# Reshaping a minibinder for a Rap1a/Tai family immunity protein

The starting design was a 63-residue minibinder, two helices joined by a loop, set against a largely helical surface of a Rap1a/Tai family immunity protein from *Aeromonas*. Every structure and outcome here was computed, and none was measured.

Target sequence: MNTVNNLLAGSMLFLGALFPFTASAAFYSGNDLIEVCESTKSDPVYFQKSSECRAYIAGVYDSFTGYEFCPPQDVTMGQVVKIAKKYISNNPELTHKQAMVLVLSSLIDAFPCKKNN

Starting binder: SEKERQLRELQEKHQKELKEYAEEQGYDPDDDDDSDSENKGMILREMARMIRKYRQEVRELLQ

Here is the predicted structure of the unmutated complex.
Amino acid sequence: MNTVNNLLAGSMLFLGALFPFTASAAFYSGNDLIEVCESTKSDPVYFQKSSECRAYIAGVYDSFTGYEFCPPQDVTMGQVVKIAKKYISNNPELTHKQAMVLVLSSLIDAFPCKKNN
Amino acid sequence: SEKERQLRELQEKHQKELKEYAEEQGYDPDDDDDSDSENKGMILREMARMIRKYRQEVRELLQ
Repeated sequence: MNTVNNLLAGSMLFLGALFPFTASAAFYSGNDLIEVCESTKSDPVYFQKSSECRAYIAGVYDSFTGYEFCPPQDVTMGQVVKIAKKYISNNPELTHKQAMVLVLSSLIDAFPCKKNN
Repeated sequence: SEKERQLRELQEKHQKELKEYAEEQGYDPDDDDDSDSENKGMILREMARMIRKYRQEVRELLQ
């Protein structure tokens, strides 16, 4: 009887080691994005925060262009960043949502894909 | 406190590294008028990787 208990304890340790924490890494809220996007130059980490803001928005733009929104060819990354920052600023009631949803919503609103057919 | 000093020093290191990379690439995050869009996408992906590493280092310091 004690031998069975020892085998079960060993199995649980291995199962614990195989359990990834991928779910905890996925949540990045609109409040997190606002913190980096609305940083000021008085912040000691302003350069990192402003770069994180732009990189996040660019990443969503690059990942979903042509699928969720359809920008013209001459749209610049600076314009994309301004669109997303304006949307977040204008919609504070939504900032608890995932940052990706907010950025997507801003770009879908600005650059809807055609629906004629 | 000692943790606060260590955090400041770590973040100063991170800012210096990130600024040096940006200067090497001719990148300014405050420049919204834009220049070469193809090269800028690659630069932003590398900066995002560096920032993820920096955030992890800060988390480890504060544990």

On the binder's first helix, Q11 and Q15 lay against target V45, and Q15 hydrogen-bonded to target Q48. Binder L18, K19, A22, P29 and M47 surrounded the ring of target F47. In the binder's loop, D30 and D32 formed salt bridges with target K41 and R54, respectively. Along the second helix, binder L44 rested on target R54 and A55, binder I51 met target Q48, S51 and E52, and binder R55 paired with target E52.

Each variant was made by replacing residues in the best design so far.

## 1. G41R

Between G41R and the starting design, the predicted binding advantage went to the variant. Glycine, on the second helix, had made no lasting contact. Arginine reached target M77 and formed a salt bridge with target D62, as binder R45 now did too, although binder D30 lost a hydrogen bond to target Y46. Pairing with a previously unused acidic residue probably accounted for the gain, and G41R was carried forward.

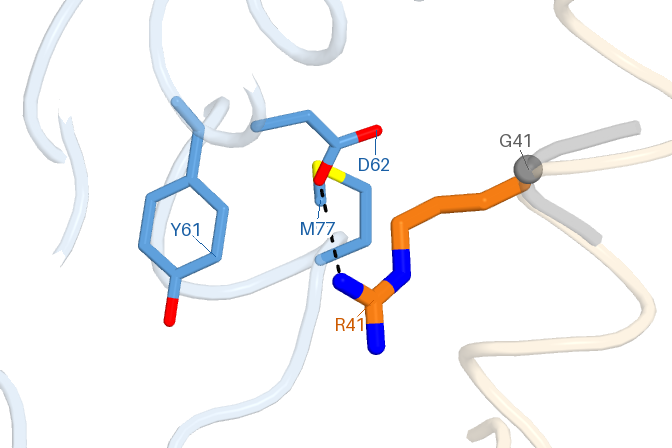
G41R beside target Y61, D62 and M77, with the old residue in gray, the new side chain in orange and target residues in blue. Only one of the repeated predictions is pictured each time, with dashes for its possible hydrogen bonds; the description keeps to bonds found in a majority of the models.

## 2. K19N+A22P

Introducing K19N+A22P sharply decreased predicted affinity. Both original residues had touched target F47, and the variant could not be placed reliably on the target. Proline lacks the backbone hydrogen that a helix uses for bonding, so it may have distorted the first helix, but its effect was not tested alone.

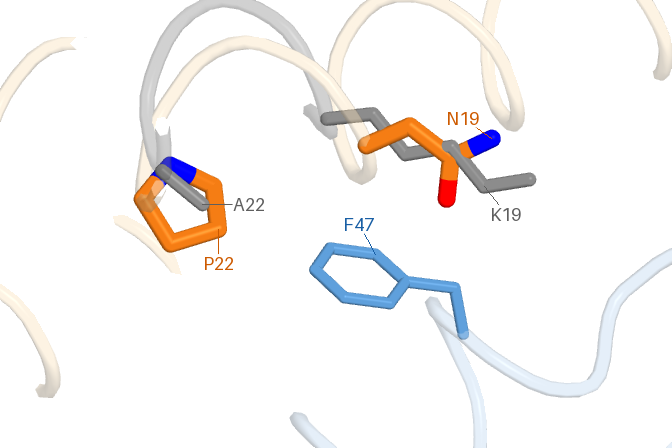
K19N+A22P near target F47, overlaid on the earlier design's pose.

## 3. Q11I+K19Y+A22K

Against the best design so far, Q11I+K19Y+A22K was predicted to lose heavily on binding. Binder Q11 had contacted target V45, while K19 and A22 had flanked target F47. No dependable binding arrangement emerged. Bulkier side chains may have crowded the space around that ring.

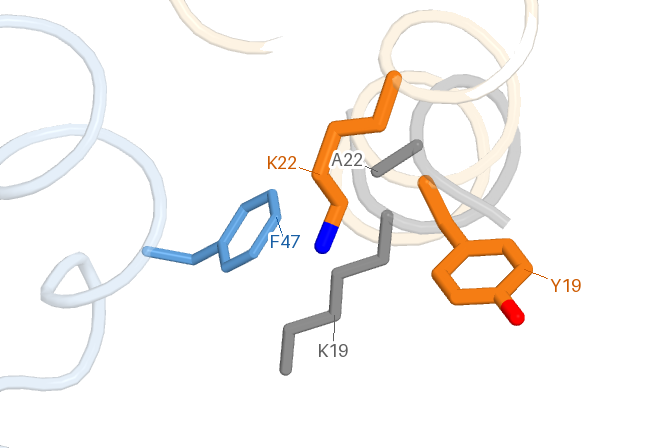
A22K and K19Y near target F47, superimposed on the earlier design's pose.

## 4. D36L

In predicted binding, the D36L variant performed on par with the best design so far. The loop aspartate had lacked a stable partner, whereas leucine nestled against target Y61, T76 and M77, and binder D34 gained a backbone hydrogen bond to target M77. However, binder R41 lost touch with target M77, and binder M47 with target F47. Gains and losses may have cancelled, and the variant was not adopted.

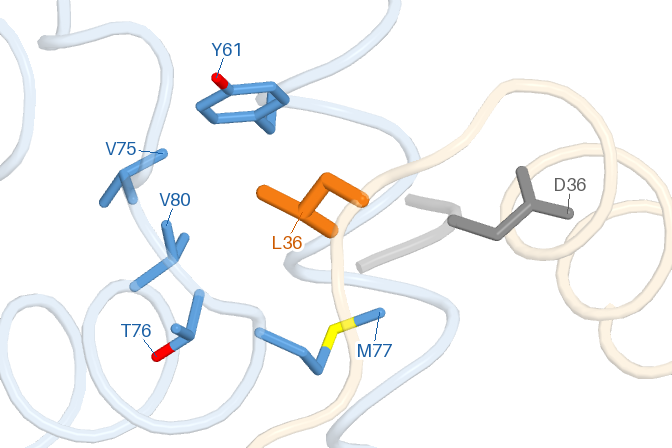
D36L among target Y61, T76 and M77, with the old binder overlaid on the new pose.

## 5. Q11T+L18R

With Q11T+L18R, modelled affinity fell steeply. Binder Q11 had lain against target V45, and L18 against target F47 and Q48. The variant's position was uncertain, but exchanging a hydrophobic packing residue for a long, charged one plausibly spoiled the fit.

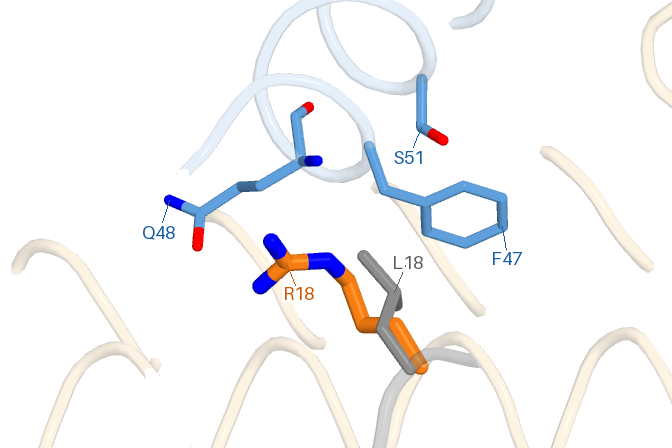
L18R near target F47, Q48 and S51, overlaid on the earlier design's pose.

## 6. K19R+D34G

Compared with K19R+D34G, the best design so far held the predicted binding advantage. Arginine preserved the lysine's contact with target F47, while glycine gave up the aspartate's glancing contacts with target T76, M77 and G78. These small differences did not clearly explain the decline, though glycine may have loosened the loop.

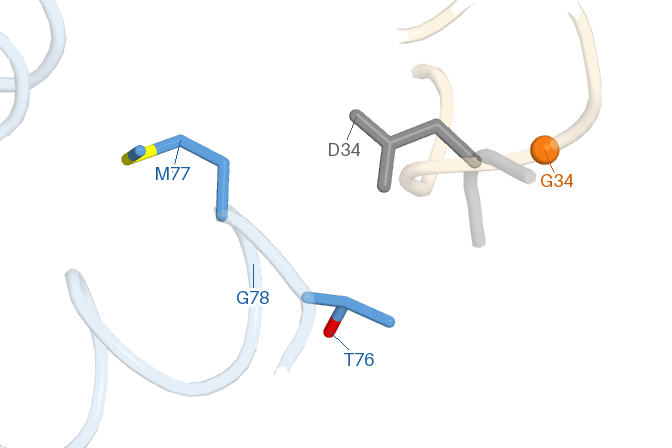
D34G beside target T76, M77 and G78.

## 7. K19E+R41G

Introducing K19E+R41G greatly decreased computed affinity. The variant had no trustworthy placement. It lacked the arginine that had paired with target D62 and touched target M77, and it reversed a charge beside target F47. Undoing the earlier gain probably contributed, with the share due to K19E unknown.

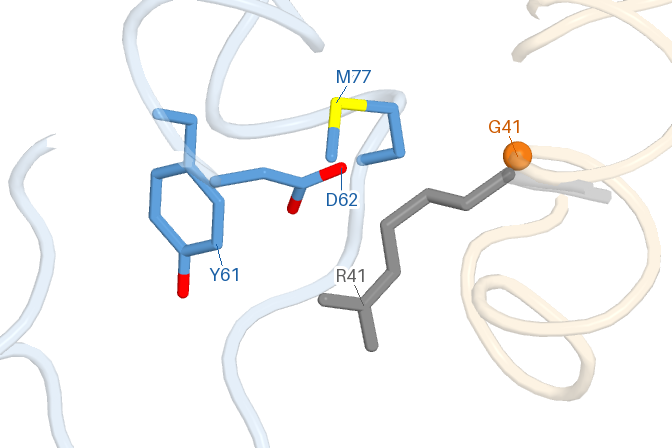
R41G near target Y61, D62 and M77, superimposed on the earlier design's pose.

## 8. R55T

Against the best design so far, R55T was expected to lose on binding by a wide margin. Arginine had formed a salt bridge with target E52, and with threonine no convincing complex appeared. Because this replacement came alone, it showed that the position mattered, probably because a short, neutral side chain could not reach and balance that charge.

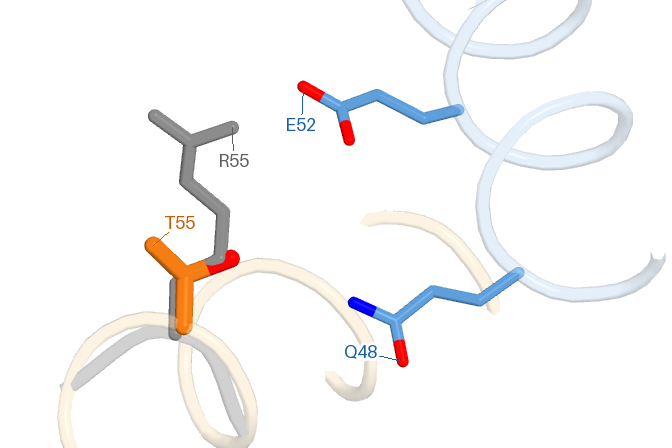
R55T near target Q48 and E52, overlaid on the earlier design's pose.

## 9. Y27H+R45E

The Y27H+R45E variant performed far worse in predicted binding than the best design so far. Binder Y27 had only grazed target R54, whereas R45 had paired with target D62. The new arrangement was uncertain, but turning an attraction into a meeting of negative charges was a likely cost.

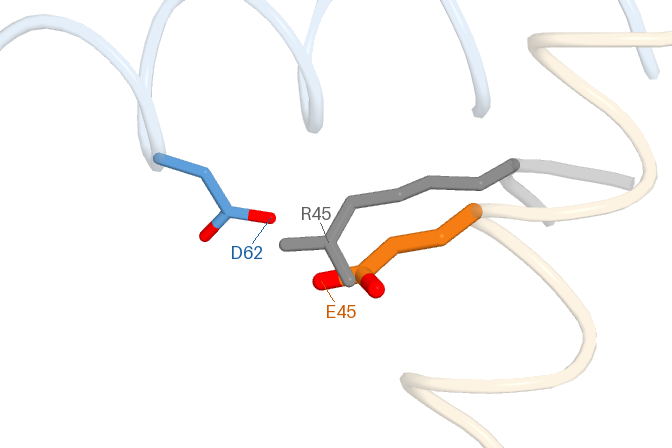
R45E with target D62.

## 10. Q11M+K19M+I51R

Where Q11M+K19M+I51R was made, predicted affinity dropped sharply. Binder Q11 and K19 had touched target V45 and F47, respectively, and I51 had fitted against target Q48, S51 and E52. The variant found no well-defined position. Arginine may have been too long and polar for the isoleucine's site, although the methionines could also have contributed.

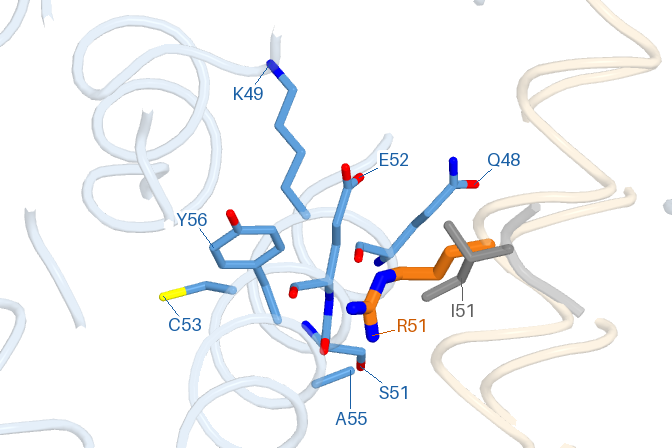
I51R among target Q48, S51, E52 and A55, overlaid on the earlier design's pose.

## 11. K19W+L44W+K53Q

Between K19W+L44W+K53Q and the best design so far, predicted binding strongly favored the latter. Binder K19 had leaned on target F47 and L44 on target R54, while K53 had no regular partner. No reliable complex was obtained, perhaps because the large tryptophan rings kept the surfaces from meeting.

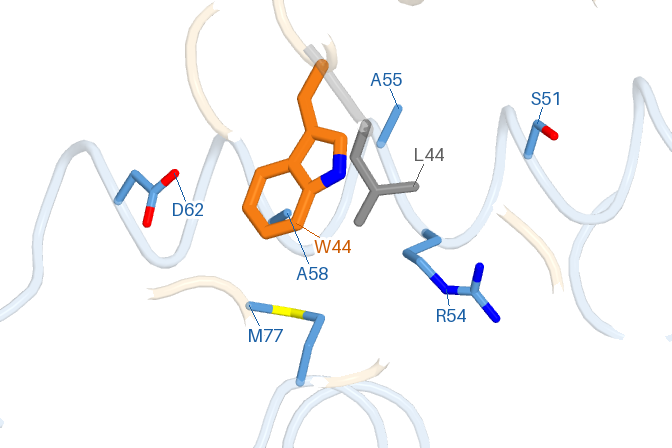
L44W near target R54, A55 and A58.

## 12. K19R+R41L

Introducing K19R+R41L decreased predicted affinity. Binder R19 still touched target F47, and L41 contacted target A58, D62 and M77 but could not form the arginine's salt bridge. Binder Y27 gained a hydrogen bond to target R54, and Y54 a contact with target Q48, without making up the difference. Charge at binder position 41 therefore seemed valuable, though a cost from K19R could not be excluded.

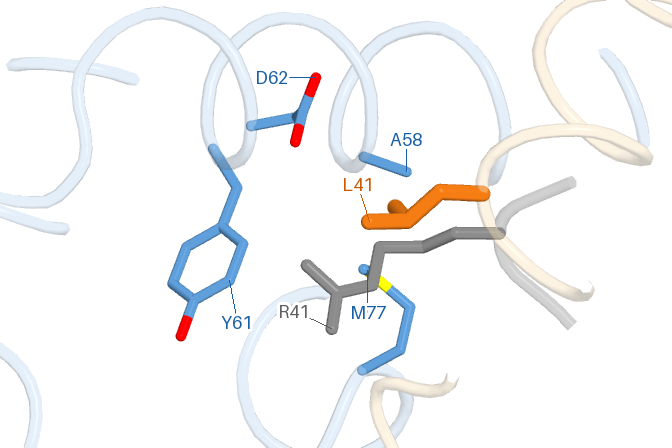
R41L beside target A58, Y61, D62 and M77.

## 13. M47Y+A48Q

Against the best design so far, M47Y+A48Q lost badly on computed binding. Methionine had lain against target F47, and alanine had just brushed target A55. A rigid tyrosine may have fitted less well than flexible methionine, but with the variant's placement in doubt, the cause remained open.

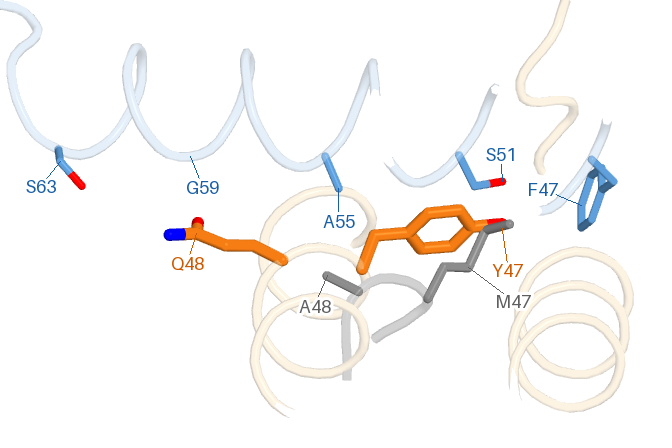
M47Y+A48Q near target F47, S51 and A55.

## 14. H14V+I51R

The H14V+I51R variant was predicted to bind far more weakly than the best design so far. Binder H14 had made only faint contact with target Q48, whereas I51 had sat against target Q48, S51 and E52. As in variant 10, no clear binding position emerged. The repetition cast suspicion on I51R, although it was never tried alone.

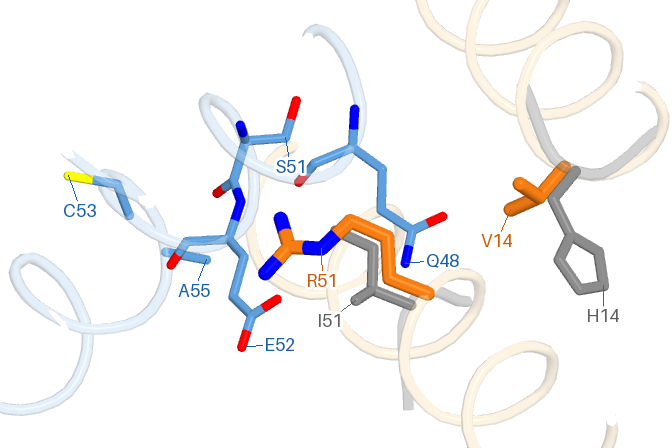
I51R and H14V near target Q48, S51 and E52, superimposed on the earlier design's pose.

## 15. A48L+I51L

With A48L+I51L, modelled affinity fell a long way. Binder L48 reached target A55 and Y56, improving on alanine's light touch, but L51 lost the isoleucine's contact with target S51. Binder Q15 also lost its hydrogen bonds to target Q48, and M47 its contact with target F47. Changes of shape alone had apparently unsettled other parts of the interface.

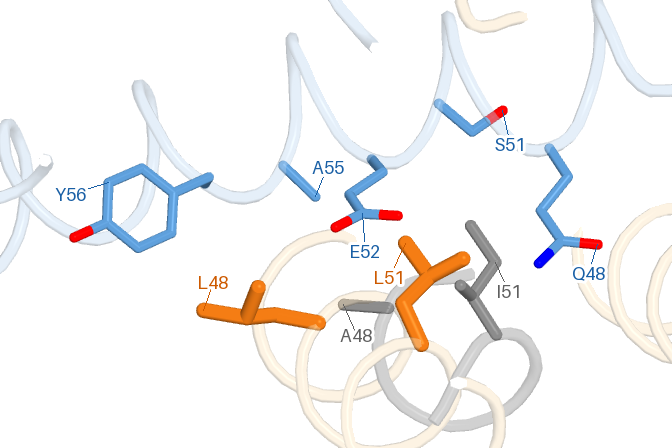
A48L+I51L beside target Q48, S51, E52, A55 and Y56.

## 16. Q15E+D34Q+S35A

Set against the best design so far, Q15E+D34Q+S35A had the predicted binding advantage. Binder Q15 had hydrogen-bonded only to target Q48. E15 bonded to the backbone of target Y46, F47 and Q48, and touched target F47 as well as V45. A carboxylate is well suited to the exposed backbone NH groups at the start of a helix, which may have helped here.

In the binder's loop, Q34 made no lasting contact, but A35 met target M77, D33 hydrogen-bonded to target T76 and G78, and D36 rested on target T76. Binder R41 kept its salt bridge while losing its packing against target D62 and M77. No single replacement could be credited, and all three were carried forward.

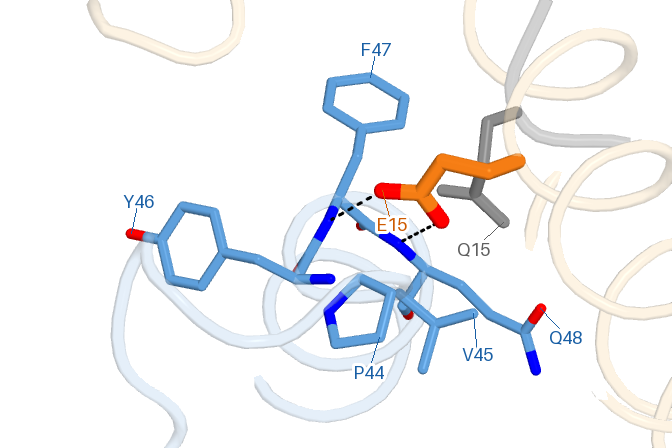
Q15E beside target V45, Y46, F47 and Q48.

## 17. R41Q+L44E+R55E

Introducing R41Q+L44E+R55E severely decreased predicted affinity. The replacements removed arginines paired with target D62 and E52, along with a leucine lying on target R54 and A55. The variant could not be positioned with any certainty. Lost salt bridges, a charge at a packing site and repulsion from target E52 were all plausible causes.

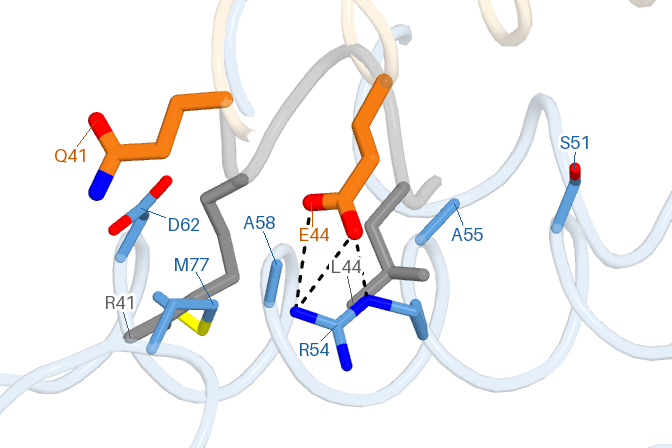
L44E and R41Q near target R54, A55, D62 and M77.

## 18. E15D+D32N

Against the best design so far, E15D+D32N was predicted to lose heavily on binding. Binder E15 had bonded to the backbone of target Y46 through Q48, and D32 had paired with target R54. Though both replacements looked conservative, no dependable complex resulted. Aspartate may have been too short to reach the backbone, and asparagine lacked the charge for a salt bridge.

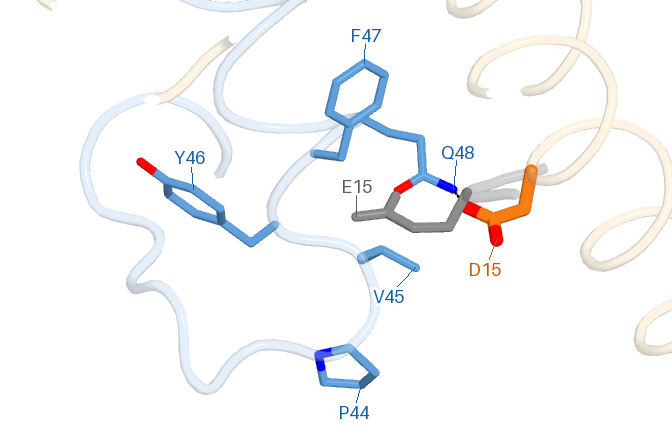
E15D near target V45, Y46, F47 and Q48.

## 19. D36L+A48Y

In predicted binding, the D36L+A48Y variant performed better than the best design so far. Binder D36 had touched target T76 and hydrogen-bonded to the backbone of target M77. L36 instead lay against target Y61 and M77, its backbone bonding to that of target V75. Binder Y48 covered target A55 and Y56, where alanine had scarcely reached A55.

Binder D32 gained a backbone hydrogen bond to target T76, and R41 settled against target Y61 and D62. In exchange, binder E15 lost its bond to target Y46, and D33 its bonds to target T76 and G78. Added hydrophobic packing probably outweighed these losses. D36L alone had tied, but in a design with a different loop, so the gain could not be assigned to A48Y. Both replacements were kept.

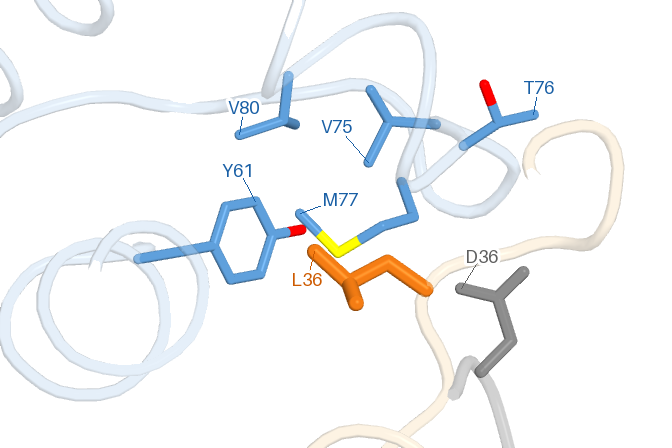
D36L among target Y61, V75, T76 and M77.

## The resulting design

Variant 19 was the best overall, carrying Q15E+D34Q+S35A+D36L+G41R+A48Y. Its predicted binding was far better than that of the starting design, and its interface was modelled with confidence.

Final binder: SEKERQLRELQEKHEKELKEYAEEQGYDPDDDDQALSENKRMILREMYRMIRKYRQEVRELLQ

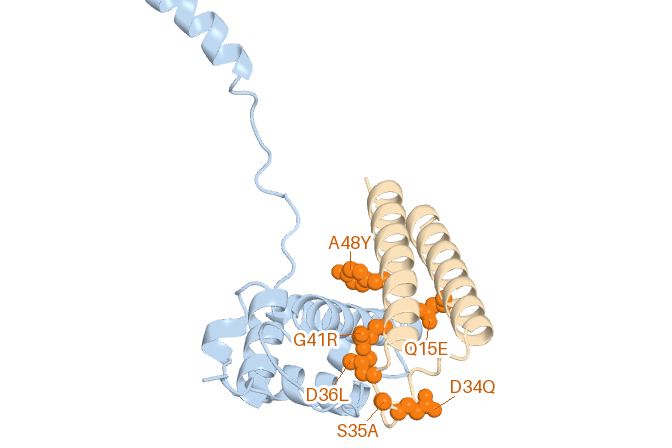
The final complex, with the target in pale blue, the binder in pale orange and side chains that differ from the start as orange spheres.

## What this target wants from a binder

The predictions favored positive side chains facing the target's acidic residues: binder R41 and R45 at target D62, and binder R55 at target E52. Single replacements supported R41 and R55 directly. The favored loop offered the opposite charge, with binder D30 and D32 meeting target K41 and R54.

The other preferences rested mainly on combined replacements and were less certain. They included glutamate at binder position 15 to reach the backbone of target F47 and Q48, and an intact cradle of binder L18, K19, A22 and P29 around target F47. The best design also used hydrophobic side chains for packing: binder L36 on target Y61 and M77, L44 on target R54, A55 and A58, Y48 on target A55 and Y56, and I51 on target Q48, S51 and E52.

The predictions argued against removing or reversing the paired charges, putting charges at binder positions 18, 44 or 51, and placing proline or bulkier residues around target F47. Even conservative replacements deserved caution where a contact depended on a side chain's length or branching.